Editing an antibody Fv against a lupin phytocyanin

The starting design was an antibody Fv modelled against a phytocyanin domain-containing protein from Lupinus, lying mostly across the target's loops. All structures and binding effects described here came from computation, and none was measured.

Target: MVASMLFSMLVFYLKMVHAETYTVGDERGWTYNLAGWTEGKHFKIGDRVVFKYDPRKYDVVVIIGNKKAYDECITPAETVVYNTGNDEFLLSGGVNYFISNIPGQCEAGLKLAIETE

Starting design: VH: DVQLQESGPSLVKPSQTLSLTCSVTGDSDELDVWSWIRKFPGNRLEYMGYVAPGDITYYNPSLKSRISITRDTSKNQYYLDLNSVTTEDTATYYCANINRGYWGQGTLVTVSA VL: DIVLTQSPATLSVTPGNSVSLSCRASQSVSNNLHWYQQKSHESPRLLIKFASQLVSGIPSRFSGSGSGTDFTLSINSVETEDFGMYFCQQDRNNQVTFGGGTKLEIK

Predicted starting complex, target first:
């Protein structure tokens, strides 16, 4: 019982140590036309993404598994709009969709899809 | 620090096109979204539409066949055209960057024969 | 089609007293509700963003609360410069709509 618990805690710890944190857009931050930023990156469940931006200019909404809402730039009624300028999200399985809810921005390309492997 | 100034005619005849210019100075960005809003007599505000980067536009469905919003980023100017006006289009017109809270002072346009 | 309904339409108050202005949305806008003040012959002035975030430079006697469909703007100890129109505005789902306004006037 104790050895099984210690092994499980060790496995969990090792998975936590291998998680990555990405600053979306690197030095550009959360801005327009970031689709190319994901190239060469291998996102995993539990990795973190950080959205850095001027909160007077931008916001961010995460939409899990809803490609239609992402494509049409629709913020579902139950979702929360984040506007701290330094928003962190843990990646879920599947495609994690991020859009701006500020009118016009998502439509003009302020959006990003991140698929976990 | 952004300043917006609407300019254009204060009197327009019915059936003509209302054309307004928004001139923006200060800390503006080509990536900003610029909106037009009008306030009718009686204090009702109506969102008219926006122009966004890449010349992406949105128009209020109630105005869709009559409205055009364009921009000249080299002059930092944003334009409203409203076709076929009637006396019901009499209002104070504002340009704005709504999400940053910047509004022009507004320009009253009267539509009268 | 998100309709914002403000009440009361007119609110008379003696300076020094506190007031609350109501805004109700026809469907949830989460925290995407913003408050403006507009005085005669002036442009709208943003007071509160995202239901409760006081804008820099706005006096601390202003505060906002609420989420979803029911929102409140509160003014603690109204001052004479506070009289004028107050509008709520939402910007959910690429829709920008305004409430009909509340006129705050001297009693």
């Amino acid at each position: 019982m104790v050895a099984s618990m210690l092994f499980s805690m060790l496995v969990f710890y090792l998975k936590m140590v291998h998680a990555e944190t990405y600053t979306v857009g690197d030095e550009r931050g959360w801005t327009y036309n970031l689709a190319g930023w994901t190239e060469g990156k291998h996102f995993k469940i539990g990795d973190r993404v950080v959205f850095k931006y001027d909160p007077r200019k931008y916001d961010v909404v995460v939409i899990i598994g809803n490609k239609k809402a992402y494509d049409e730039c629709i913020t579902p009624a139950e979702t929360v709009v984040y506007n701290t300028g330094n928003d962190e999200f843990l990646l879920s399985g599947g495609v994690n969709y991020f859009i701006s809810n500020i009118p016009g921005q998502c439509e003009a390309g302020l959006k990003l899809a991140i698929e976990t492997e | 620090d952004v300043q917006l100034q609407e300019s254009g005619p204060s009197l327009v005849k019915p059936s003509q096109t209302l054309s307004l210019t928004c001139s923006v100075t200060g800390d503006s960005d080509e990536l900003d979204v610029w909106s037009w809003i009008r306030k009718f007599p009686g204090n009702r505000l109506e969102y008219m539409g926006y122009v966004a980067p890449g010349d992406i536009t949105y128009y209020n469905p109630s105005l869709k066949s009559r409205i055009s919003i364009t921009r000249d980023t080299s002059k930092n100017q944003y334009y409203l055209d409203l076709n076929s006006v009637t006396t019901e289009d009499t209002a104070t017109y504002y340009c704005a960057n709504i999400n940053r809270g910047y509004w022009g002072q507004g320009t009253l346009v009267t539509v009268s024969a | 089609d998100i309709v914002l309904t403000q009440s009361p339409a007119t609110l008379s108050v003696t300076p020094g007293n506190s007031v609350s202005l109501s805004c109700r949305a026809s469907q949830s806008v989460s925290n995407n509700l913003h408050w403006y003040q507009q005085k005669s012959h002036e442009s709208p002035r943003l007071l509160i963003k995202f239901a409760s975030q006081l804008v820099s430079g706005i006096p601390s006697r202003f505060s906002g609360s609420g989420s979803g469909t029911d929102f409140t703007l509160s003014i603690n100890s109204v001052e004479t410069e506070d009289f004028g129109m107050y509008f709520c505005q939402q910007d959910r789902n690429n829709q920008v709509t305004f409430g009909g306004g509340t006129k705050l006037e001297i009693k």

Numbering is sequential along each chain, and HC and LC mark the antibody's heavy and light chains. HC V33, Y50 and A52 gathered around target G104, while LC D91 and V96 met target P103. HC P53 lay against target Y32 and A108, and HC N99 and R100 faced target K57. LC N32 and F50 covered target V81, and LC R92 and N93 followed the target loop from T75 to T79.

The first mutant combined HC V33F with LC F50Q. Put simply, the pair made the binder stick far less tightly in the prediction, and was dropped. The valine in CDR-H1 had rested on target G104, and the phenylalanine in CDR-L2 on target V81 and N83. The mutant could not be placed reliably, so crowding by the new ring and loss of nonpolar cover both remained possible causes.

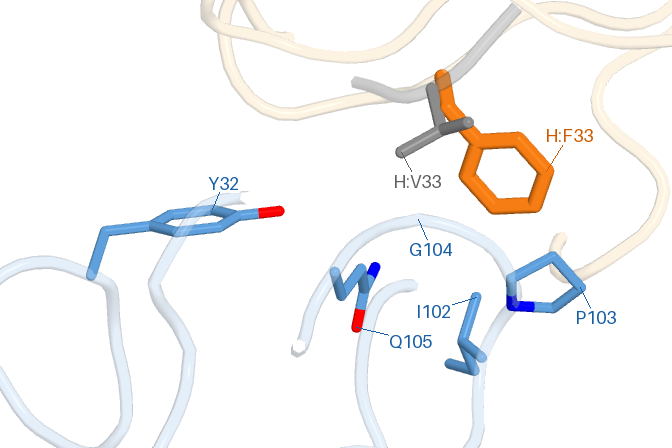
HC V33F near target Y32 and I102 to Q105, with the old side chain gray, the new one orange and target residues blue. The close-ups each come from a single predicted structure, whose polar contacts are dashed; only those that persist from model to model count as bonds in the text.

With HC P53I in place, predicted binding rose, and this became the best design so far. Like the proline, the isoleucine in CDR-H2 touched target Y32 and A108, while LC N94 took over a contact with target P103 from LC V96. Since position 53 kept its partners, I suspect that the larger nonpolar side chain fitted them better, or that the loop benefited from a freer backbone.

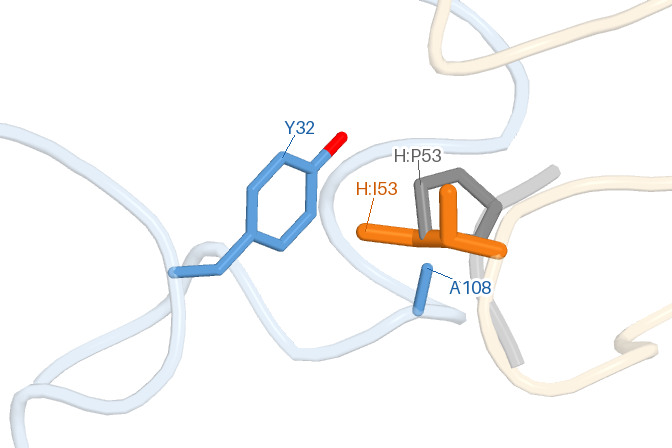
HC P53I with target Y32 and A108.

Here was my read on LC F50V with LC N94K: probably no real difference in predicted affinity, and neither was kept. The valine still reached target V81 but not N83. In CDR-L3, the lysine gave up the asparagine's contacts with target P103 and G104, instead forming a salt bridge with E107 and reaching E72 and C73. Gains and losses may have cancelled.

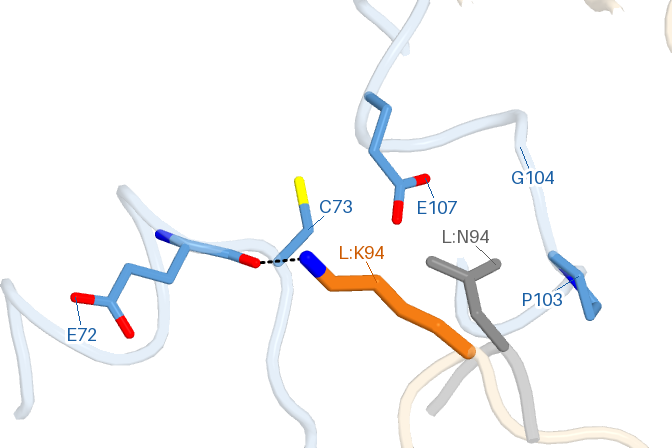
LC N94K with target E72, C73, P103, G104 and E107.

Applied to the best design so far, LC V96P strongly disfavored predicted binding and was discarded. The proline met target P103, which the valine had only grazed, and LC R92 gained a hydrogen bond to the target's A77 backbone, but LC N93 lost its bond to T75. That exchange hardly explained so large a drop. Proline restricts the backbone and may have strained CDR-L3.

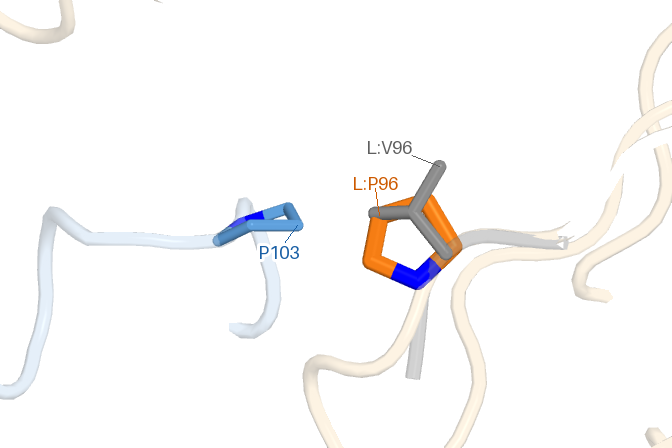
LC V96P beside target P103.

LC R92H left the binder sticking about as before in the model, and was not retained. The arginine had donated hydrogen bonds to the backbone of target P76 and T79, whereas the histidine leaned on T75. LC N32 gained a bond to target N101 as LC N94 lost one to G104. The arginine's bonds appeared replaceable.

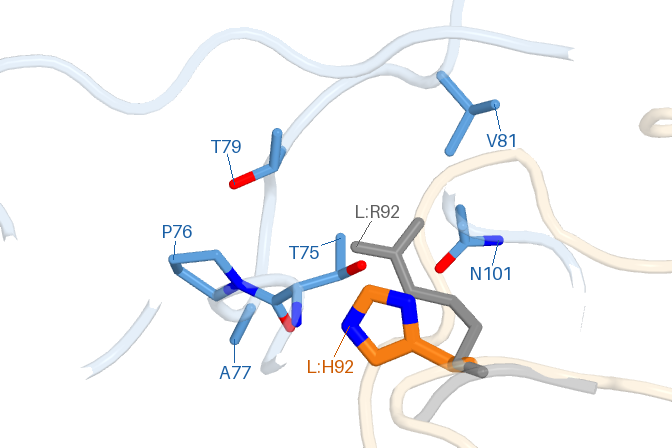
LC R92H with target T75, P76, A77, T79, V81 and N101.

With HC D32E and LC N93A in place, predicted binding fell sharply, and both were set aside. In the best design so far, the CDR-H1 aspartate lay against target Y32 and hydrogen-bonded to it and to Q105. The asparagine touched target I74 and bonded to the T75 backbone. No dependable arrangement emerged for the mutant, and either lengthening the acid or trimming the amide could have been responsible.

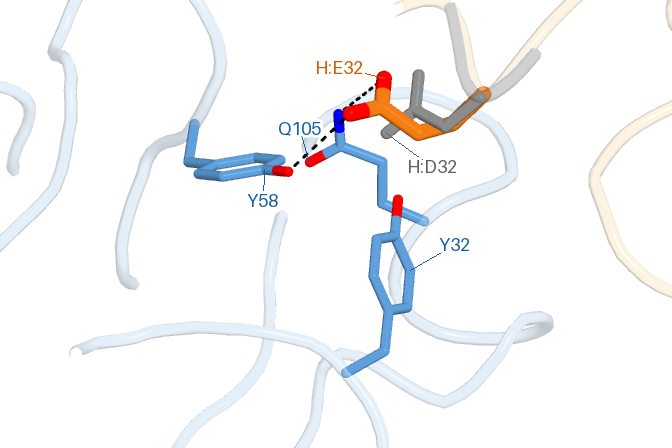
HC D32E with target Y32, Y58 and Q105.

My read on HC Y50R with LC V96I was that predicted affinity probably did not move, so neither went forward. The arginine preserved the tyrosine's contact with target P103 and G104, but traded a hydrogen bond to the G104 backbone for a salt bridge with E107. The isoleucine reached target P103 as LC N94 withdrew from it, so contacts were largely redistributed.

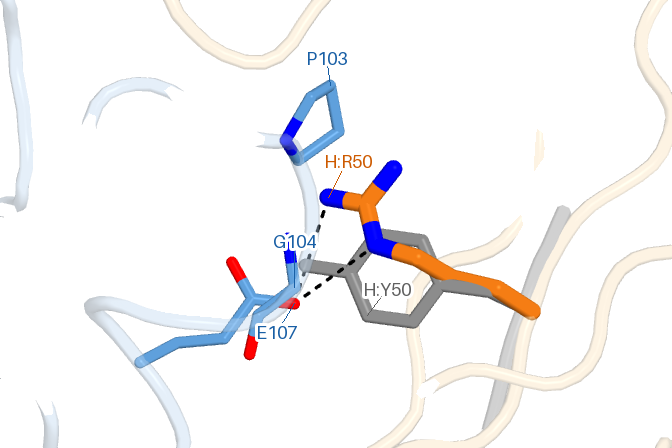
HC Y50R with target P103, G104 and E107.

HC D32E together with LC R92Y heavily disfavored computed binding and was rejected. The edits altered the acid bonded to target Y32 and Q105 and the arginine bonded to target P76 and T79, and the resulting complex was too uncertain to interpret. Suspicion fell on D32E, now shared by two poorly ranked mutants, although neither isolated it.

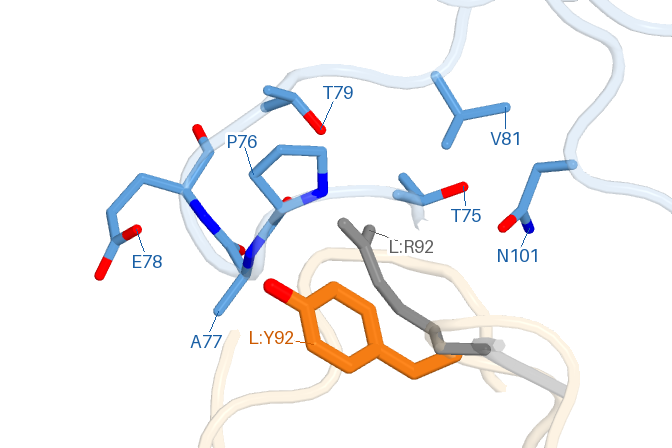
LC R92Y laid onto the earlier design's pose, with target T75 to T79, V81 and N101.

Put simply, HC E30W was predicted to make the binder stick much less tightly, and it was left behind. This CDR-H1 glutamate had no persistent target contact, yet the mutant lacked a trustworthy binding position. The contacts offered no explanation. A bulky ring may have disturbed the loop, or the negative charge may have mattered near target K57.

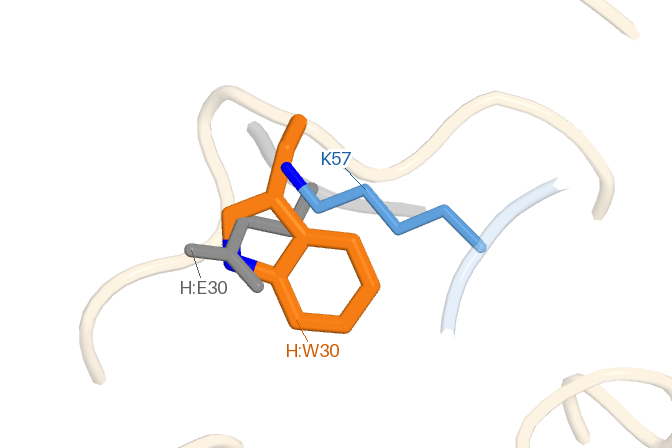
HC E30W near target K57.

With LC R92L in place, modelled binding stayed level, and the arginine was kept. Leucine cannot make side-chain hydrogen bonds, so the links to target P76 and T79 gave way to contact with T75, much as with histidine. This position seemed to need neither a positive charge nor a hydrogen-bond donor.

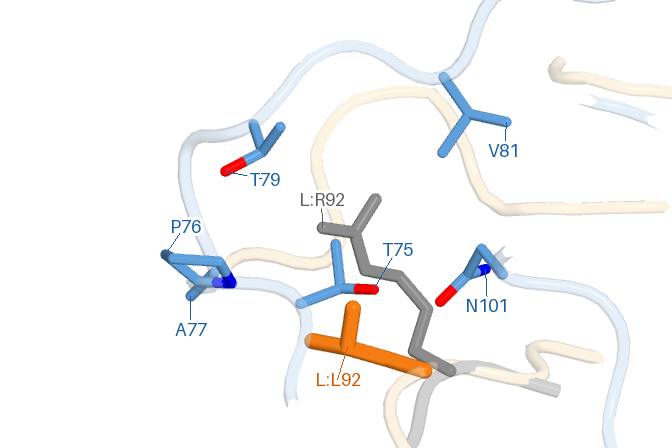
LC R92L with target T75, P76, A77, T79, V81 and N101.

I read HC N99H as a probable gain in predicted affinity, and it became the best design so far. At this stage the CDR-H3 asparagine touched only target I102. Histidine kept that contact, extended to target K57 and hydrogen-bonded to Q105. Its ring offers both a flat surface and polar nitrogens, which plausibly suited this partly nonpolar, partly polar site.

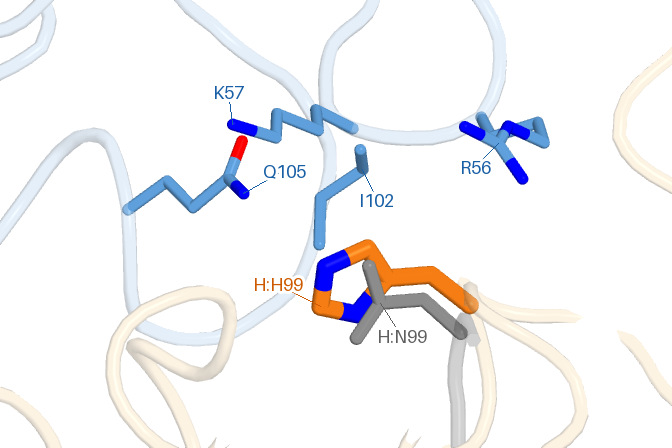
HC N99H with target R56, K57, I102 and Q105.

Applied to the best design so far, HC V33T with HC I53P greatly disfavored predicted binding, and neither was adopted. The threonine shifted from the valine's partner, target G104, to P103 and bonded to its backbone. The restored proline only brushed target Y32 and A108. HC L31 picked up contact with target Y32, but HC D32 lost its hold on both Y32 and Q105. The pair apparently loosened this whole patch, though I could not apportion the effect.

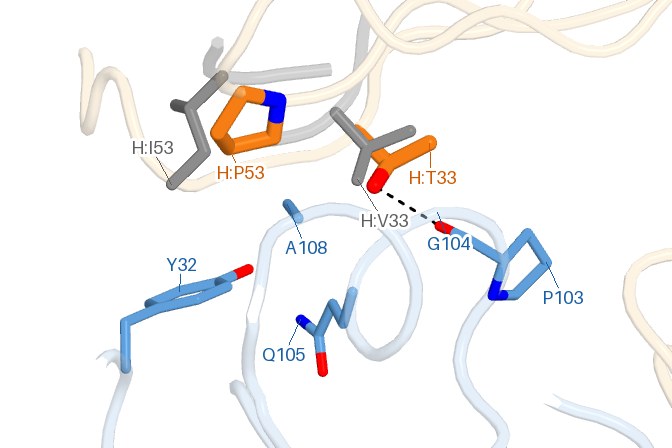
HC V33T and HC I53P with target Y32, P103, G104, Q105 and A108.

In short, LC S30D with LC V96T left the binder sticking much as before in the prediction, and was passed over. In CDR-L1, the serine's bond to the target's T79 backbone became an aspartate bond to the E78 backbone. Threonine, like valine, scarcely reached target P103. LC N32 lost target V81 and LC D91 lost its bond to N101, without evident net cost.

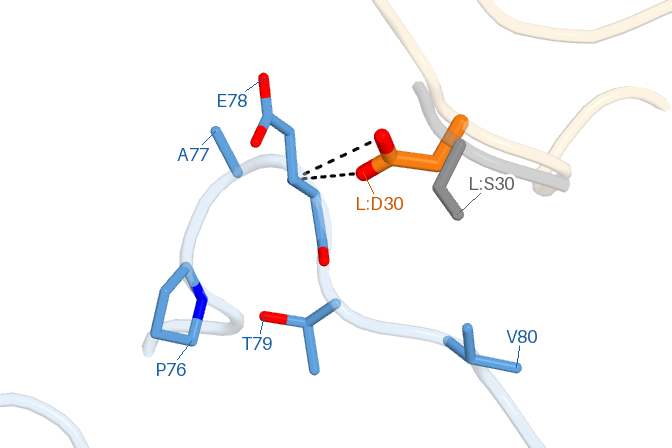
LC S30D with target P76 to V80.

With HC D32Y in place, predicted binding fell steeply, and the aspartate stayed. The model found no convincing way to seat this mutant. Because the edit stood alone, it showed that position 32 itself was sensitive. Together with the glutamate mutants, it suggested that the bonds to target Y32 and Q105 depended on a short side chain with little room to grow.

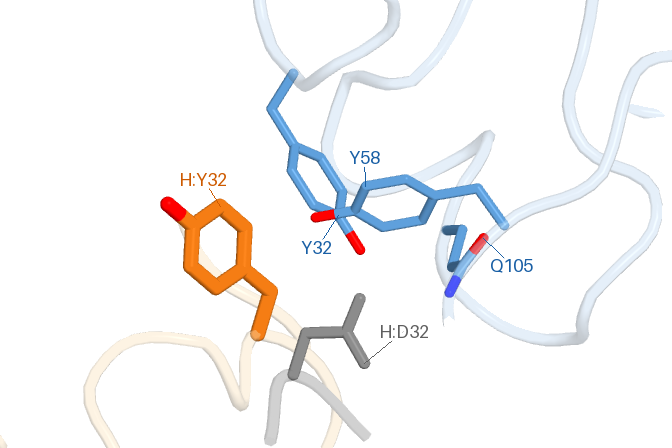
HC D32Y with target Y32, Y58 and Q105.

My read on HC Y58R was probably no real change in computed affinity, and it was not kept. The CDR-H2 tyrosine had no lasting target contact, whereas arginine formed a salt bridge with target E107, to which HC Y50 also bonded. However, HC I53 lost target A108, HC H99 lost K57 and LC N94 lost P103, which may have offset the new bonds.

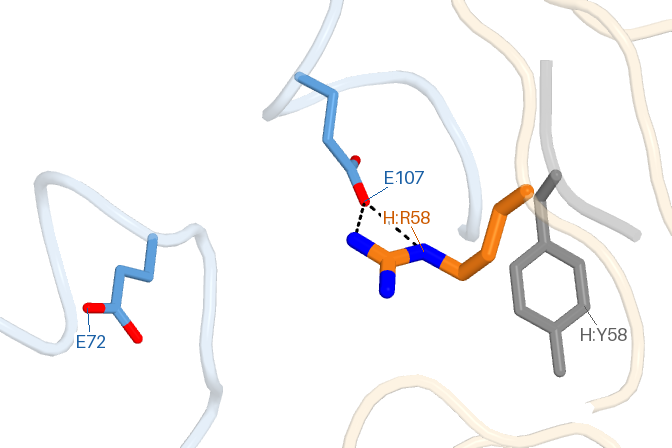
HC Y58R with target E72 and E107.

Applied together, LC N32S and LC F50L favored predicted binding, giving a new best design so far. The asparagine had touched target V81, whereas the shorter serine hydrogen-bonded to N101, as LC D91 lost its own bond there. Leucine preserved the phenylalanine's contacts with target V81 and N83. LC N31 also came against target V81, and HC H99 gained a bond to the K57 backbone. Smaller side chains may have let the surfaces settle together, but the credit belonged to the pair.

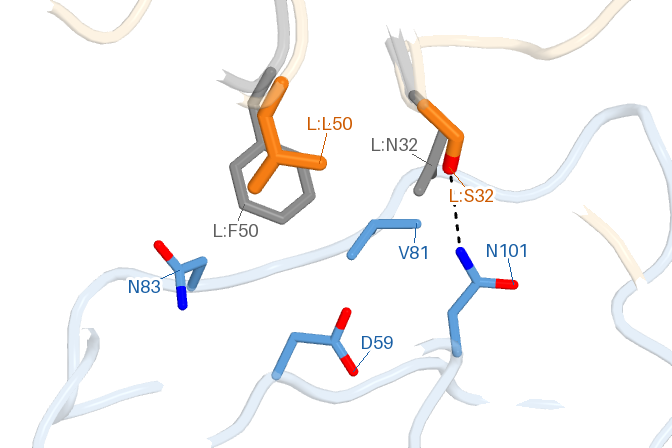
LC F50L and LC N32S with target D59, V81, N83 and N101.

HC Y58R, tried on this new background, left the binder predicted to stick just as before, and again was not retained. The previously unengaged position formed its salt bridge with target E107, and HC Y50 bonded there too. Meanwhile HC H99 lost its bond to target K57 and LC N94 its contact with P103. Once more, the added charge pair seemed to come at a price elsewhere.

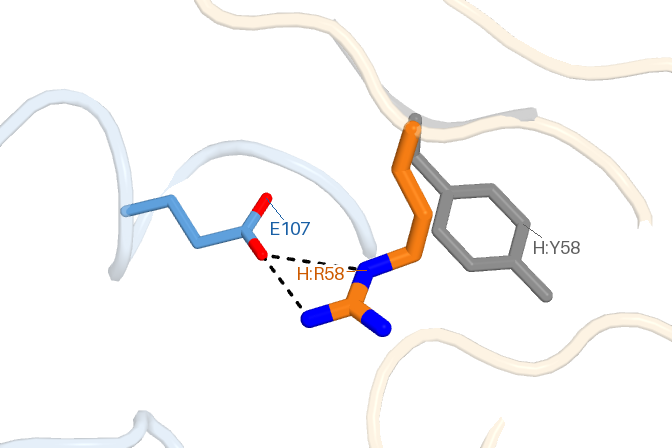
HC Y58R with target E107.

With LC S32G and LC N94S in place, predicted binding held level, and neither was carried forward. Glycine gave up the serine's bond to target N101. At position 94, serine kept the asparagine's contact with target P103 and bond to E107, but not its bond to G104. Neither missing bond looked essential.

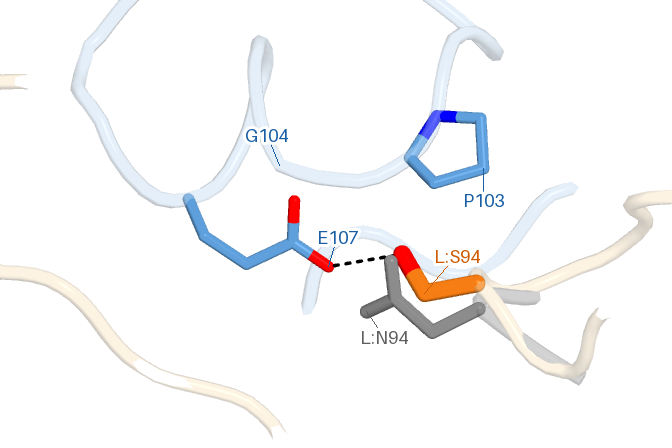
LC N94S with target P103, G104 and E107.

The overall best design carried HC P53I, HC N99H, LC N32S and LC F50L. Its interface was modelled with confidence, and its predicted binding was far better than that of the starting design.

Final design: VH: DVQLQESGPSLVKPSQTLSLTCSVTGDSDELDVWSWIRKFPGNRLEYMGYVAIGDITYYNPSLKSRISITRDTSKNQYYLDLNSVTTEDTATYYCANIHRGYWGQGTLVTVSA VL: DIVLTQSPATLSVTPGNSVSLSCRASQSVSNSLHWYQQKSHESPRLLIKLASQLVSGIPSRFSGSGSGTDFTLSINSVETEDFGMYFCQQDRNNQVTFGGGTKLEIK

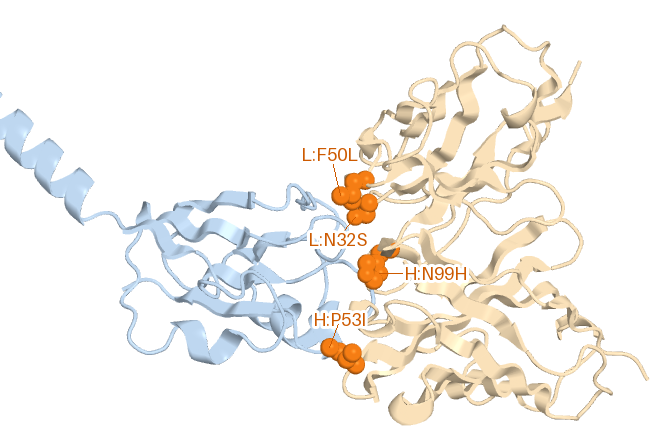
The final complex, with the target pale blue, the binder pale orange and side chains that differ from the start as orange spheres.

Against this target, the predictions favored a close fit around target Y32 and the stretch from I102 to A108. That meant a short aspartate at HC 32 bonding to target Y32 and Q105, a nonpolar isoleucine at HC 53 against Y32 and A108, and a histidine at HC 99 spanning I102 and Q105. HC V33 and Y50 covered target G104, and both mutants that replaced the valine fared badly, though each carried another edit. On the light chain, the favored combination was a small serine at 32 with leucine at 50 over target V81 and N83.

LC 92 and 94 appeared more forgiving, and salt bridges to target E107 brought no net predicted gain from any position tried. The predictions argued most clearly against enlarging HC D32, putting tryptophan at HC 30 and putting proline at LC 96.